# Side-chain recognition between a nanobody and an AbiEii/AbiGii family protein

The target was a nucleotidyl transferase of the AbiEii/AbiGii toxin family from Glycomyces.

Target sequence: MADARRMTHDGAQLIGLVWRLVREGVFNRDDFVITGSARMLATGHRRRLSDIDIVARGETWRRTVELVRFGQGYTERTAISGAKVVRLCEGMVEVCDHWFMPESDTDELIDRADDIEGLRYMSLQDLKAYKEHLDRPKDRIDLALLERRTRPAAATLPTCALPERGNQLVGV

Starting nanobody (VHH), numbered sequentially along the chain: DVQLQESGGGLVQAGGSLRLSCAASGSSITDYGVGWWRQAPGKEREFVARIKRDGKITLADSVKGRFTISIDSAENTLALQMNRLKPEDTAVYYCFAIFNDFYWGQGTQVTVSS

Folding the sequences together gives this model.
């Protein structure tokens, strides 16, 4: 039987992985948006998540797919919609080229995102819309949390992680 | 927790009607948000219709006015009445249930000939 529970990770760690992918040239900040409950890391309503969900376009999406060819990620299908996604960073970063909501458009989702400390996060309107649509007990909890005032968590998230090593991509 | 089995798919001419059914077992269907998604060949699975646990109904824009979703609590079934069918409605239709997790049926084929 597959274990359906995921380990949770600190939000700072997850955002640090996104910044690493930006520094390594896999992610272009104009071509992706941090989606899903990860928006609540920036608002301060959550501190930990199982993973961070990305919707990407253009070169960012192509480079993500190419990493799989070179053994630096893997594909799977999501439970929510059956969409094919790429998992990077030991599964902690999930990348798709579209959002699962009806009539969602990737360009519009990215273009109306909120820029918080240099990264694009899903708008609060889009965040609330999908949680209202799914209406799981955890989504109702998140919607209730979003009605509460918090301190801005963006000041506690990394804006730039220390570089580790150079880019290991093959150069495609 | 819940097992879902679709039925009622088939071949129908454009402009016709078809009624899909989804039998739930193992749990009461009213404990879940329930609905339908569909997947045409070579395309992404797309949302069709949903009833939330509080009874609120949501339909995709592409099917509004043509499709009706309902629950029969006595039979523990979900139904999708599809009217004025178009060739673009051709797809495998999946019943789903959602509470903490997603539960999916195996799918039923609907083919609309022009």
């Amino acid at each position: 039987m597959a274990d359906a529970r995921r380990m949770t990770h600190d939000g700072a760690q997850l955002i640090g992985l996104v910044w690493r992918l930006v520094r390594e040239g896999v992610f272009n900040r104009d071509d992706f948006v941090i989606t899903g409950s990860a928006r609540m890391l920036a608002t301060g309503h959550r501190r930990r998540l199982s993973d961070i969900d990305i919707v990407a376009r253009g070169e960012t999406w192509r480079r993500t797919v190419e990493l799989v060819r070179f053994g630096q990620g893997y594909t799977e299908r999501t439970a929510i919609s059956g969409a094919k996604v790429v998992r990077l960073c030991e599964g902690m970063v999930e990348v798709c080229d579209h959002w699962f909501m009806p009539e969602s458009d990737t360009d519009e989702l990215i273009d109306r995102a909120d820029d918080i400390e240099g990264l694009r996060y899903m708008s609060l309107q889009d965040l609330k819309a999908y949680k209202e649509h799914l209406d799981r007990p955890k989504d109702r909890i998140d919607l209730a949390l979003l009605e509460r005032r918090t301190r801005p968590a963006a000041a506690t998230l990394p804006t730039c992680a220390l570089p580790e090593r150079g880019n290991q991509l093959v150069g495609v | 927790d819940v097992q879902l089995q679709e039925s009622g798919g088939g071949l129908v001419q454009a402009g016709g009607s078809l009624r899909l059914s989804c039998a739930a077992s193992g749990s009461s269907i009213t404990d879940y948000g329930v609905g339908w998604w569909r997947q045409a060949p070579g395309k992404e699975r797309e949302f069709v219709a949903r009833i939330k646990r509080d009874g609120k109904i949501t339909l995709a824009d592409s099917v509004k006015g043509r499709f009706t979703i309902s629950i029969d609590s006595a039979e523990n079934t979900l139904a999708l009445q599809m009217n004025r069918l178009k060739p673009e409605d051709t797809a495998v239709y999946y019943c789903f249930a959602i509470f903490n997790d997603f539960y999916w049926g195996q799918g039923t084929q609907v083919t609309v000939s022009s």

All structures and effects on binding described here were computed, so they are plausible estimates and not measurements.

## Design 1: F102M

Phe102, in the binder's CDR3 loop, rested against the target's Ala79, Ile80 and Leu134. It was changed to methionine, and the predicted outcome for binding was an improvement, making this design the running best. Met102 kept only the contact with target Ile80. A flexible hydrophobic chain may have fitted there more easily than a rigid ring, although the contacts alone did not explain the gain.

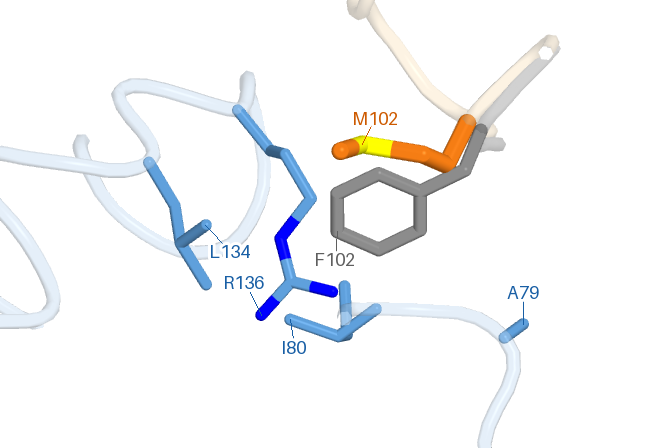
F102M, with the old side chain in gray, the new one in orange, and target Ala79, Ile80, Leu134 and Arg136 in blue. Only one of the repeated predictions is pictured each time, with dashes for its possible hydrogen bonds; the discussion ignores those that don't recur across predictions.

## Design 2: F99G

F99G removed the CDR3 ring that lay against target Pro137. The thing to know about this change is that it greatly weakened the predicted interaction, and it was dropped. The variant could not be placed reliably on the target. Aromatic rings pair well with proline, and glycine probably gave up that packing while also loosening the loop.

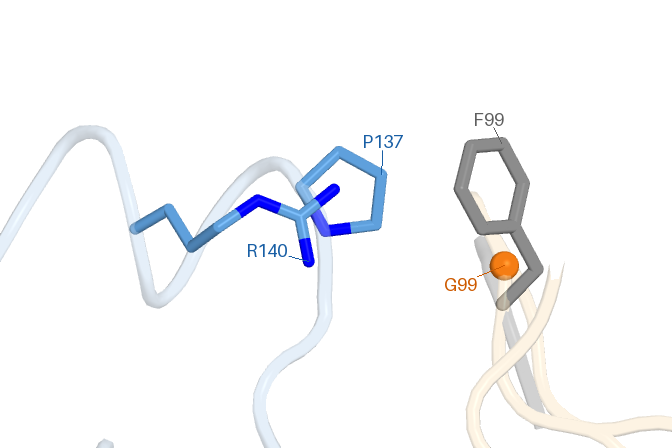
F99G beside target Pro137 and Arg140.

## Design 3: R53W

Arg53 of CDR2, which sat near the similarly charged target Arg140, was replaced by tryptophan. Scoring R53W suggested far poorer binding, so arginine stayed. No dependable binding mode emerged. Removing an apparent repulsion was evidently not enough, and the contacts did not reveal what the arginine had contributed.

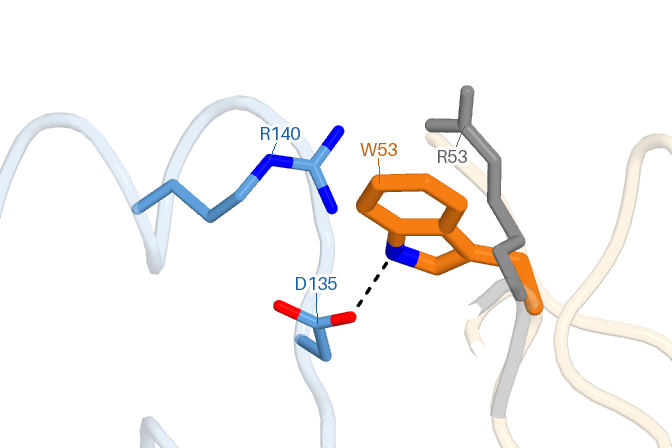
R53W near target Asp135 and Arg140.

## Design 4: R50M

R50M altered a CDR2 arginine that lay against target His133 and hydrogen-bonded to both its backbone and its side chain. In silico, the change sharply lowered affinity, and it was rejected. The position of the variant on the target was uncertain. Methionine offers a long chain for packing but lacks arginine's hydrogen-bond donors, whose loss was the likely cause.

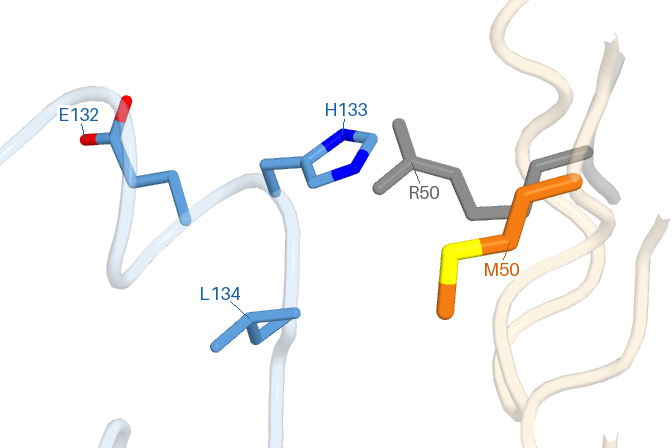
R50M with target Glu132, His133 and Leu134.

## Design 5: I98L

Ile98 of CDR3, in contact with target Leu134 and Arg136, was exchanged for its isomer leucine. I98L rendered the binder more potent in predicted binding and joined F102M in the running best. Leu98 touched the same target residues. Moving the branch one carbon away from the backbone may have improved the fit against the target's leucine and the nonpolar stem of its arginine.

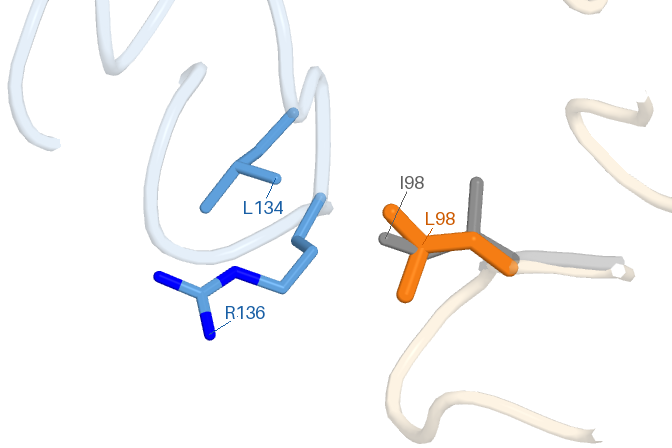
I98L against target Leu134 and Arg136.

## Design 6: M102N

In the running best, the binder's Met102 now touched target Ala79 as well as Ile80. It was changed to asparagine. The computed outcome was a steep decline in binding, and methionine was retained. No convincing complex was obtained, presumably because a short, polar amide was a poor partner for these nonpolar side chains.

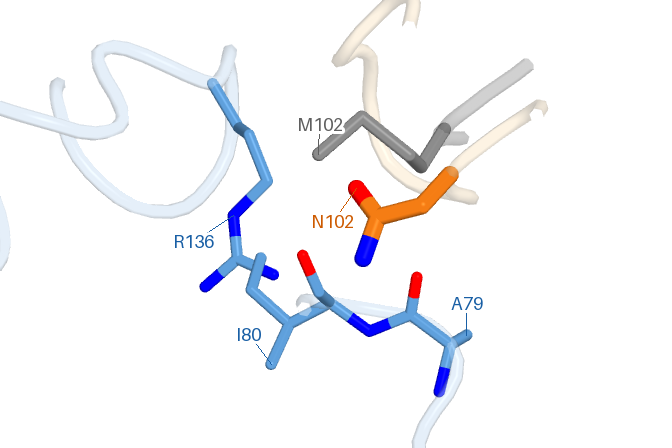
M102N near target Ala79, Ile80 and Arg136.

## Design 7: R53G

R53G deleted the binder's positively charged side chain near target Arg140. This weakened the modelled interaction severely, and the running best stood. The binder's placement became unreliable. Since tiny glycine and bulky tryptophan had both fared badly, crowding alone was an unlikely explanation, and some property of arginine itself seemed to matter.

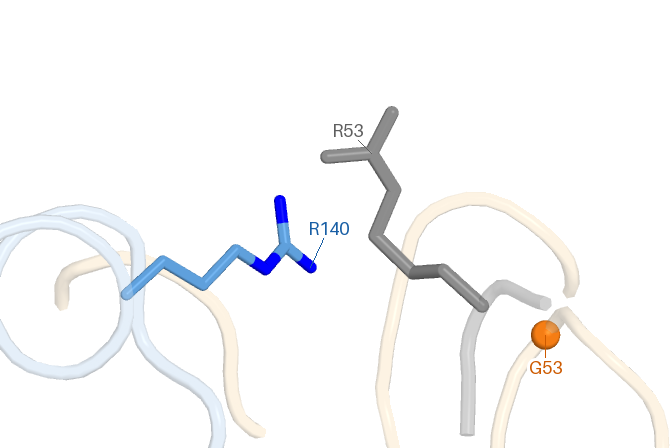
R53G opposite target Arg140.

## Design 8: N100L

Asn100 of CDR3, which lay against target Pro137, was changed to leucine. The calculation suggested much poorer binding, and the change was discarded. It gave no trustworthy arrangement of the two proteins. Leucine might seem a natural partner for proline, but this position may have needed a polar or more compact side chain.

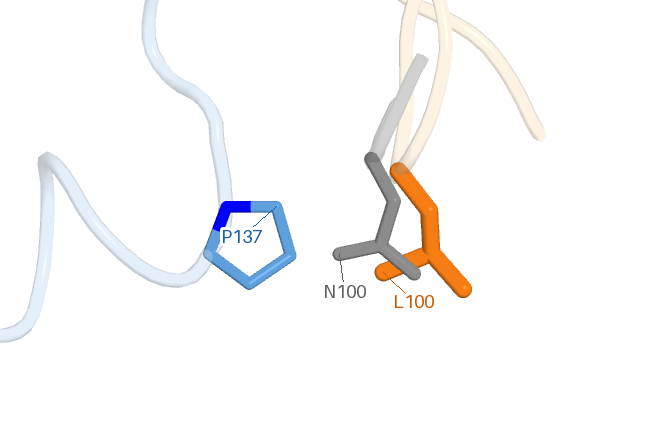
N100L, laid onto the earlier design's pose, beside target Pro137.

## Design 9: R50Y

R50Y put tyrosine in place of the binder arginine that packed and hydrogen-bonded with target His133. In silico, affinity fell a long way, and Arg50 was kept. The variant had no well-defined position on the target. Tyrosine can donate a hydrogen bond, but a hydroxyl on a rigid ring probably could not reproduce the bonding of a guanidinium group on a flexible chain.

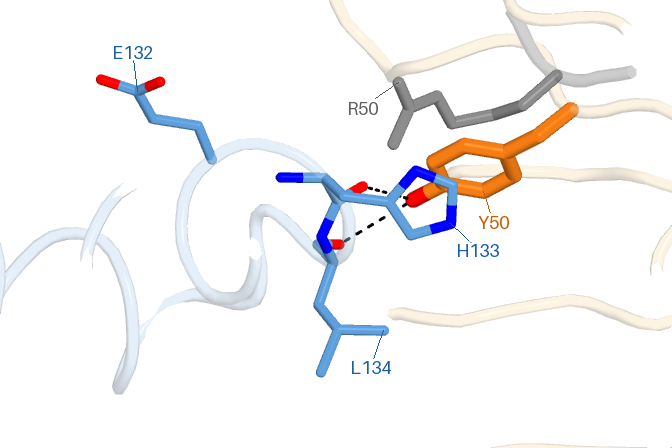
R50Y alongside target Glu132, His133 and Leu134.

## Design 10: L98K

L98K introduced lysine where the binder's leucine met target Leu134 and Arg136. It rendered the binder far less potent in predicted binding and was not carried forward. No reliable complex was available to inspect. A positive charge was plausibly unwelcome both beside a hydrophobic side chain, where it would lose water, and near a positive arginine.

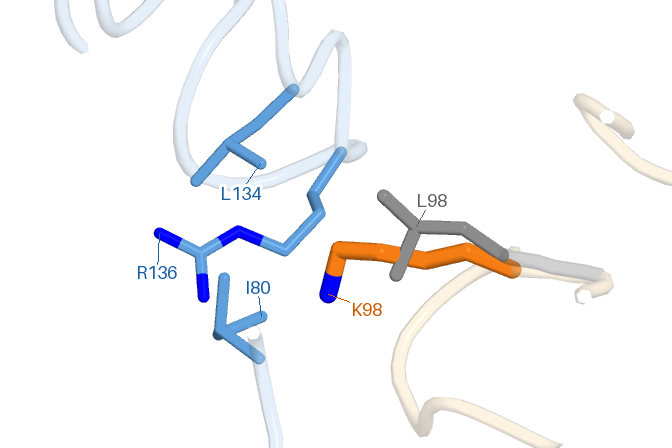
L98K, superimposed on the earlier design's pose, with target Ile80, Leu134 and Arg136.

## Design 11: N100T

The binder's Asn100, next to target Pro137, was changed to threonine. The predicted outcome for binding was essentially no change, and the running best kept asparagine. Thr100 only grazed target Arg136 and Pro137, and binder Arg50 lost its hydrogen bond to the side chain of target His133. Taken with N100L, this suggested that small size or polarity mattered more here than close packing.

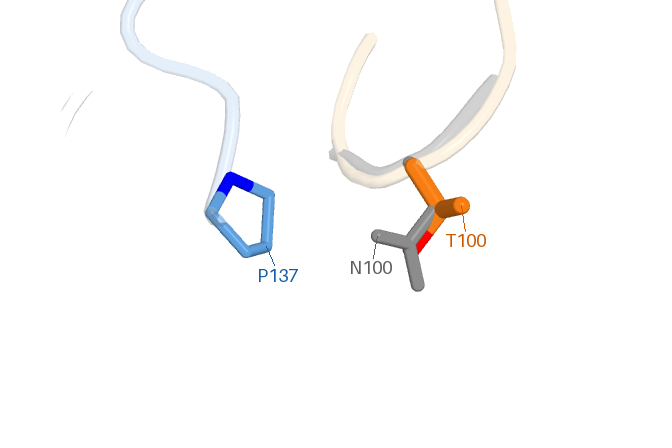
N100T next to target Pro137.

## Design 12: G33N

G33N added a side chain at a CDR1 position that had made no consistent contact with the target. The change strengthened the predicted interaction and entered the running best alongside I98L and F102M. Asn33 formed a hydrogen bond to the backbone of target Leu134. This probably gave the binder another anchor on the stretch of target already held by its Arg50 and Leu98.

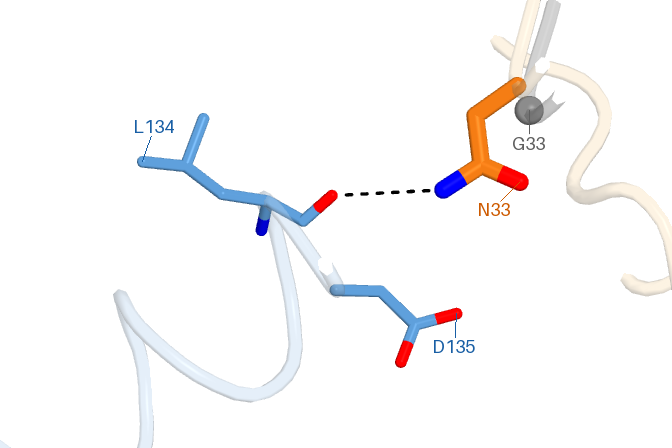
G33N with target Leu134 and Asp135.

## Design 13: F99L

The binder's Phe99, still lying on target Pro137, was replaced by leucine. Scoring F99L suggested poorer binding, so phenylalanine remained. Leu99 also rested on the proline. The contact therefore survived, but a branched aliphatic group presumably covered the proline less well than a flat aromatic face.

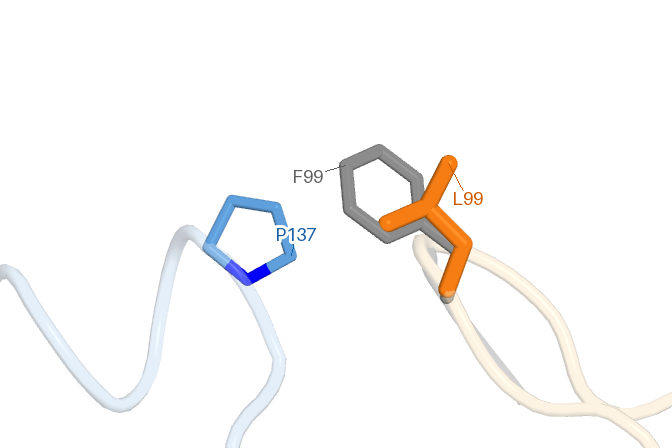
F99L against target Pro137.

## Design 14: F99A

F99A cut the same binder side chain, the partner of target Pro137, back to a methyl group. In silico, this lowered affinity greatly, and the change was set aside. Ala99 scarcely reached target Arg136 and Pro137. Phenylalanine led leucine, with alanine and glycine far behind, a pattern consistent with a need for broad nonpolar contact.

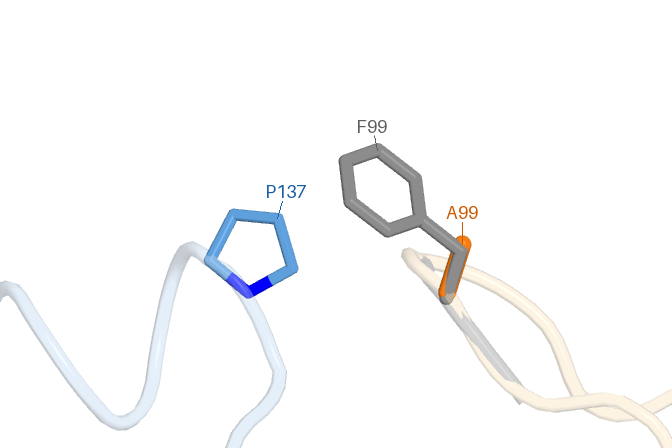
F99A facing target Pro137.

## Design 15: N33A

N33A removed the binder amide that hydrogen-bonded to the backbone of target Leu134. It left the binder with much weaker predicted binding, and Asn33 was retained. Like the original glycine, Ala33 made no lasting contact with the target. The benefit of asparagine thus probably came from its hydrogen bond, since simply having a side chain was not sufficient.

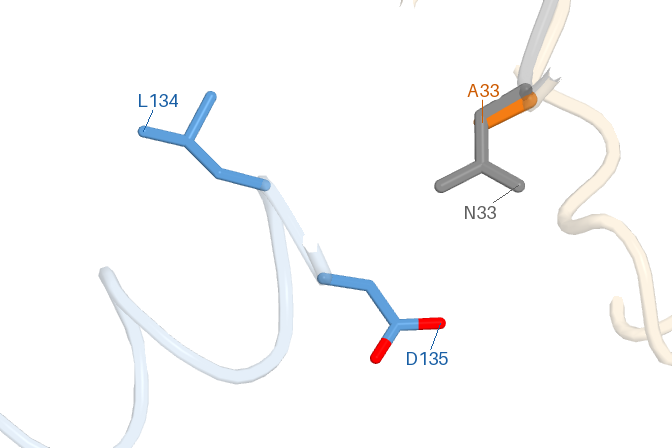
N33A near target Leu134 and Asp135.

## Design 16: M102F

The binder's Met102, against target Ala79 and Ile80, was changed back to phenylalanine. The computed outcome was a large decline in binding, and methionine stayed. Phe102 touched target Ile80 and Leu134, while target Ser81 lost its packing with binder Trp104 and met binder Arg45 instead. The ring may have shifted the way the neighbouring framework sat on the target. Methionine had now been preferred in two different backgrounds.

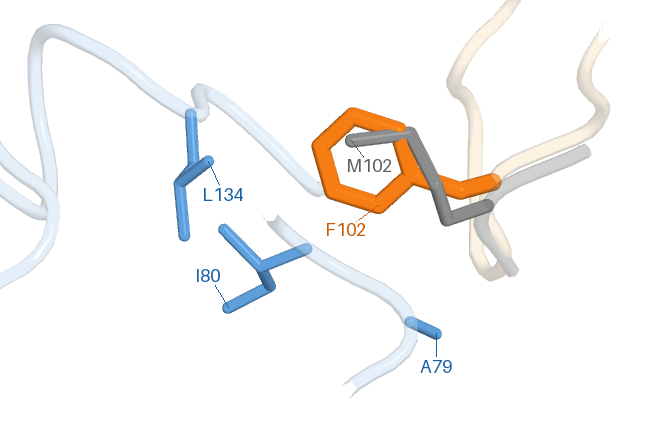
M102F among target Ala79, Ile80 and Leu134.

## Design 17: R53D

R53D reversed the charge of the binder arginine facing target Arg140. The change greatly weakened the predicted interaction and was rejected. Asp53 did form a salt bridge with target Arg140, but it also came close to the negative target Asp135. With both charges nearby, one repulsion may have been traded for another. That could not account for the losses with tryptophan and glycine, so the preference for arginine remained unexplained.

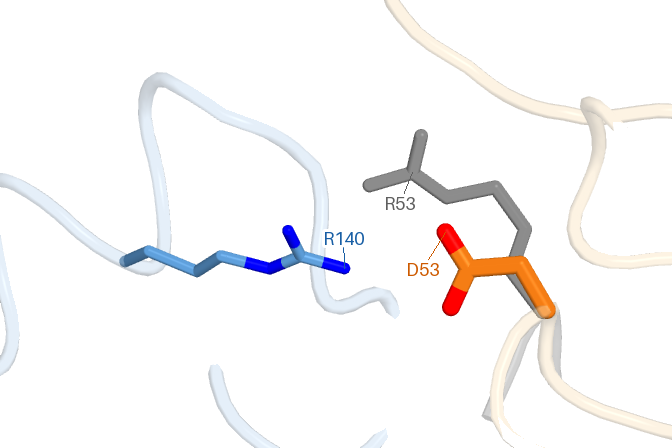
R53D beside target Arg140.

## Design 18: K52M

Lys52 of CDR2, which hydrogen-bonded to the backbone of target Glu132 and lay against target Asp135, was replaced by methionine. Scoring K52M suggested far poorer binding, and lysine was kept. Met52 preserved the packing but lost the hydrogen bond. Lysine's charged amino group, well suited to a backbone carbonyl in acidic surroundings, was probably the important feature.

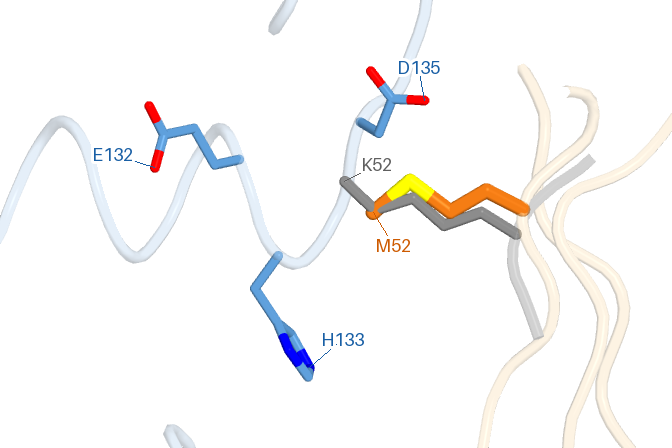
K52M with target Glu132, His133 and Asp135.

## What the target wants from a binder

The best design overall was Design 12, carrying G33N, I98L and F102M. Its predicted binding was far better than that of the starting nanobody, and its interface was modelled with moderate confidence.

Final sequence: DVQLQESGGGLVQAGGSLRLSCAASGSSITDYNVGWWRQAPGKEREFVARIKRDGKITLADSVKGRFTISIDSAENTLALQMNRLKPEDTAVYYCFALFNDMYWGQGTQVTVSS

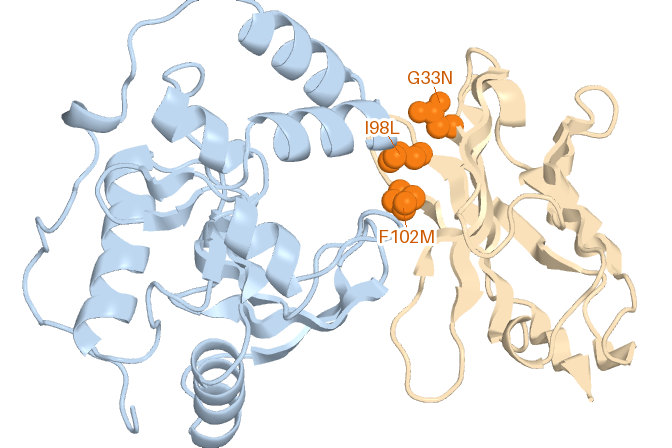
The whole final complex, with the target in pale blue, the binder in pale orange, and the side chains from G33N, I98L and F102M as orange spheres.

The predictions favored hydrogen-bond donors directed at the backbone of the target's helical segment from Glu132 to Leu134. The binder's Lys52, Arg50 and Asn33 filled this role, with Arg50 also engaging the side chain of target His133.

In CDR3, they favored hydrophobic side chains of particular shapes: leucine at 98 against target Leu134 and Arg136, phenylalanine at 99 on target Pro137, and flexible methionine at 102 against target Ala79 and Ile80. Binder position 100 accepted a small polar residue, either asparagine or threonine. The framework residues Trp37, Glu44, Phe47, Asp61 and Trp104 also contacted the target, but they were never varied, so their preferences remained untested.

The predictions argued against removing the donors at binder positions 33, 50 and 52, using tyrosine at 50, or shrinking residue 99. They also disfavored lysine at 98, leucine at 100, and asparagine or phenylalanine at 102. At position 53 they favored keeping arginine over every replacement tried, despite the like charge nearby on the target.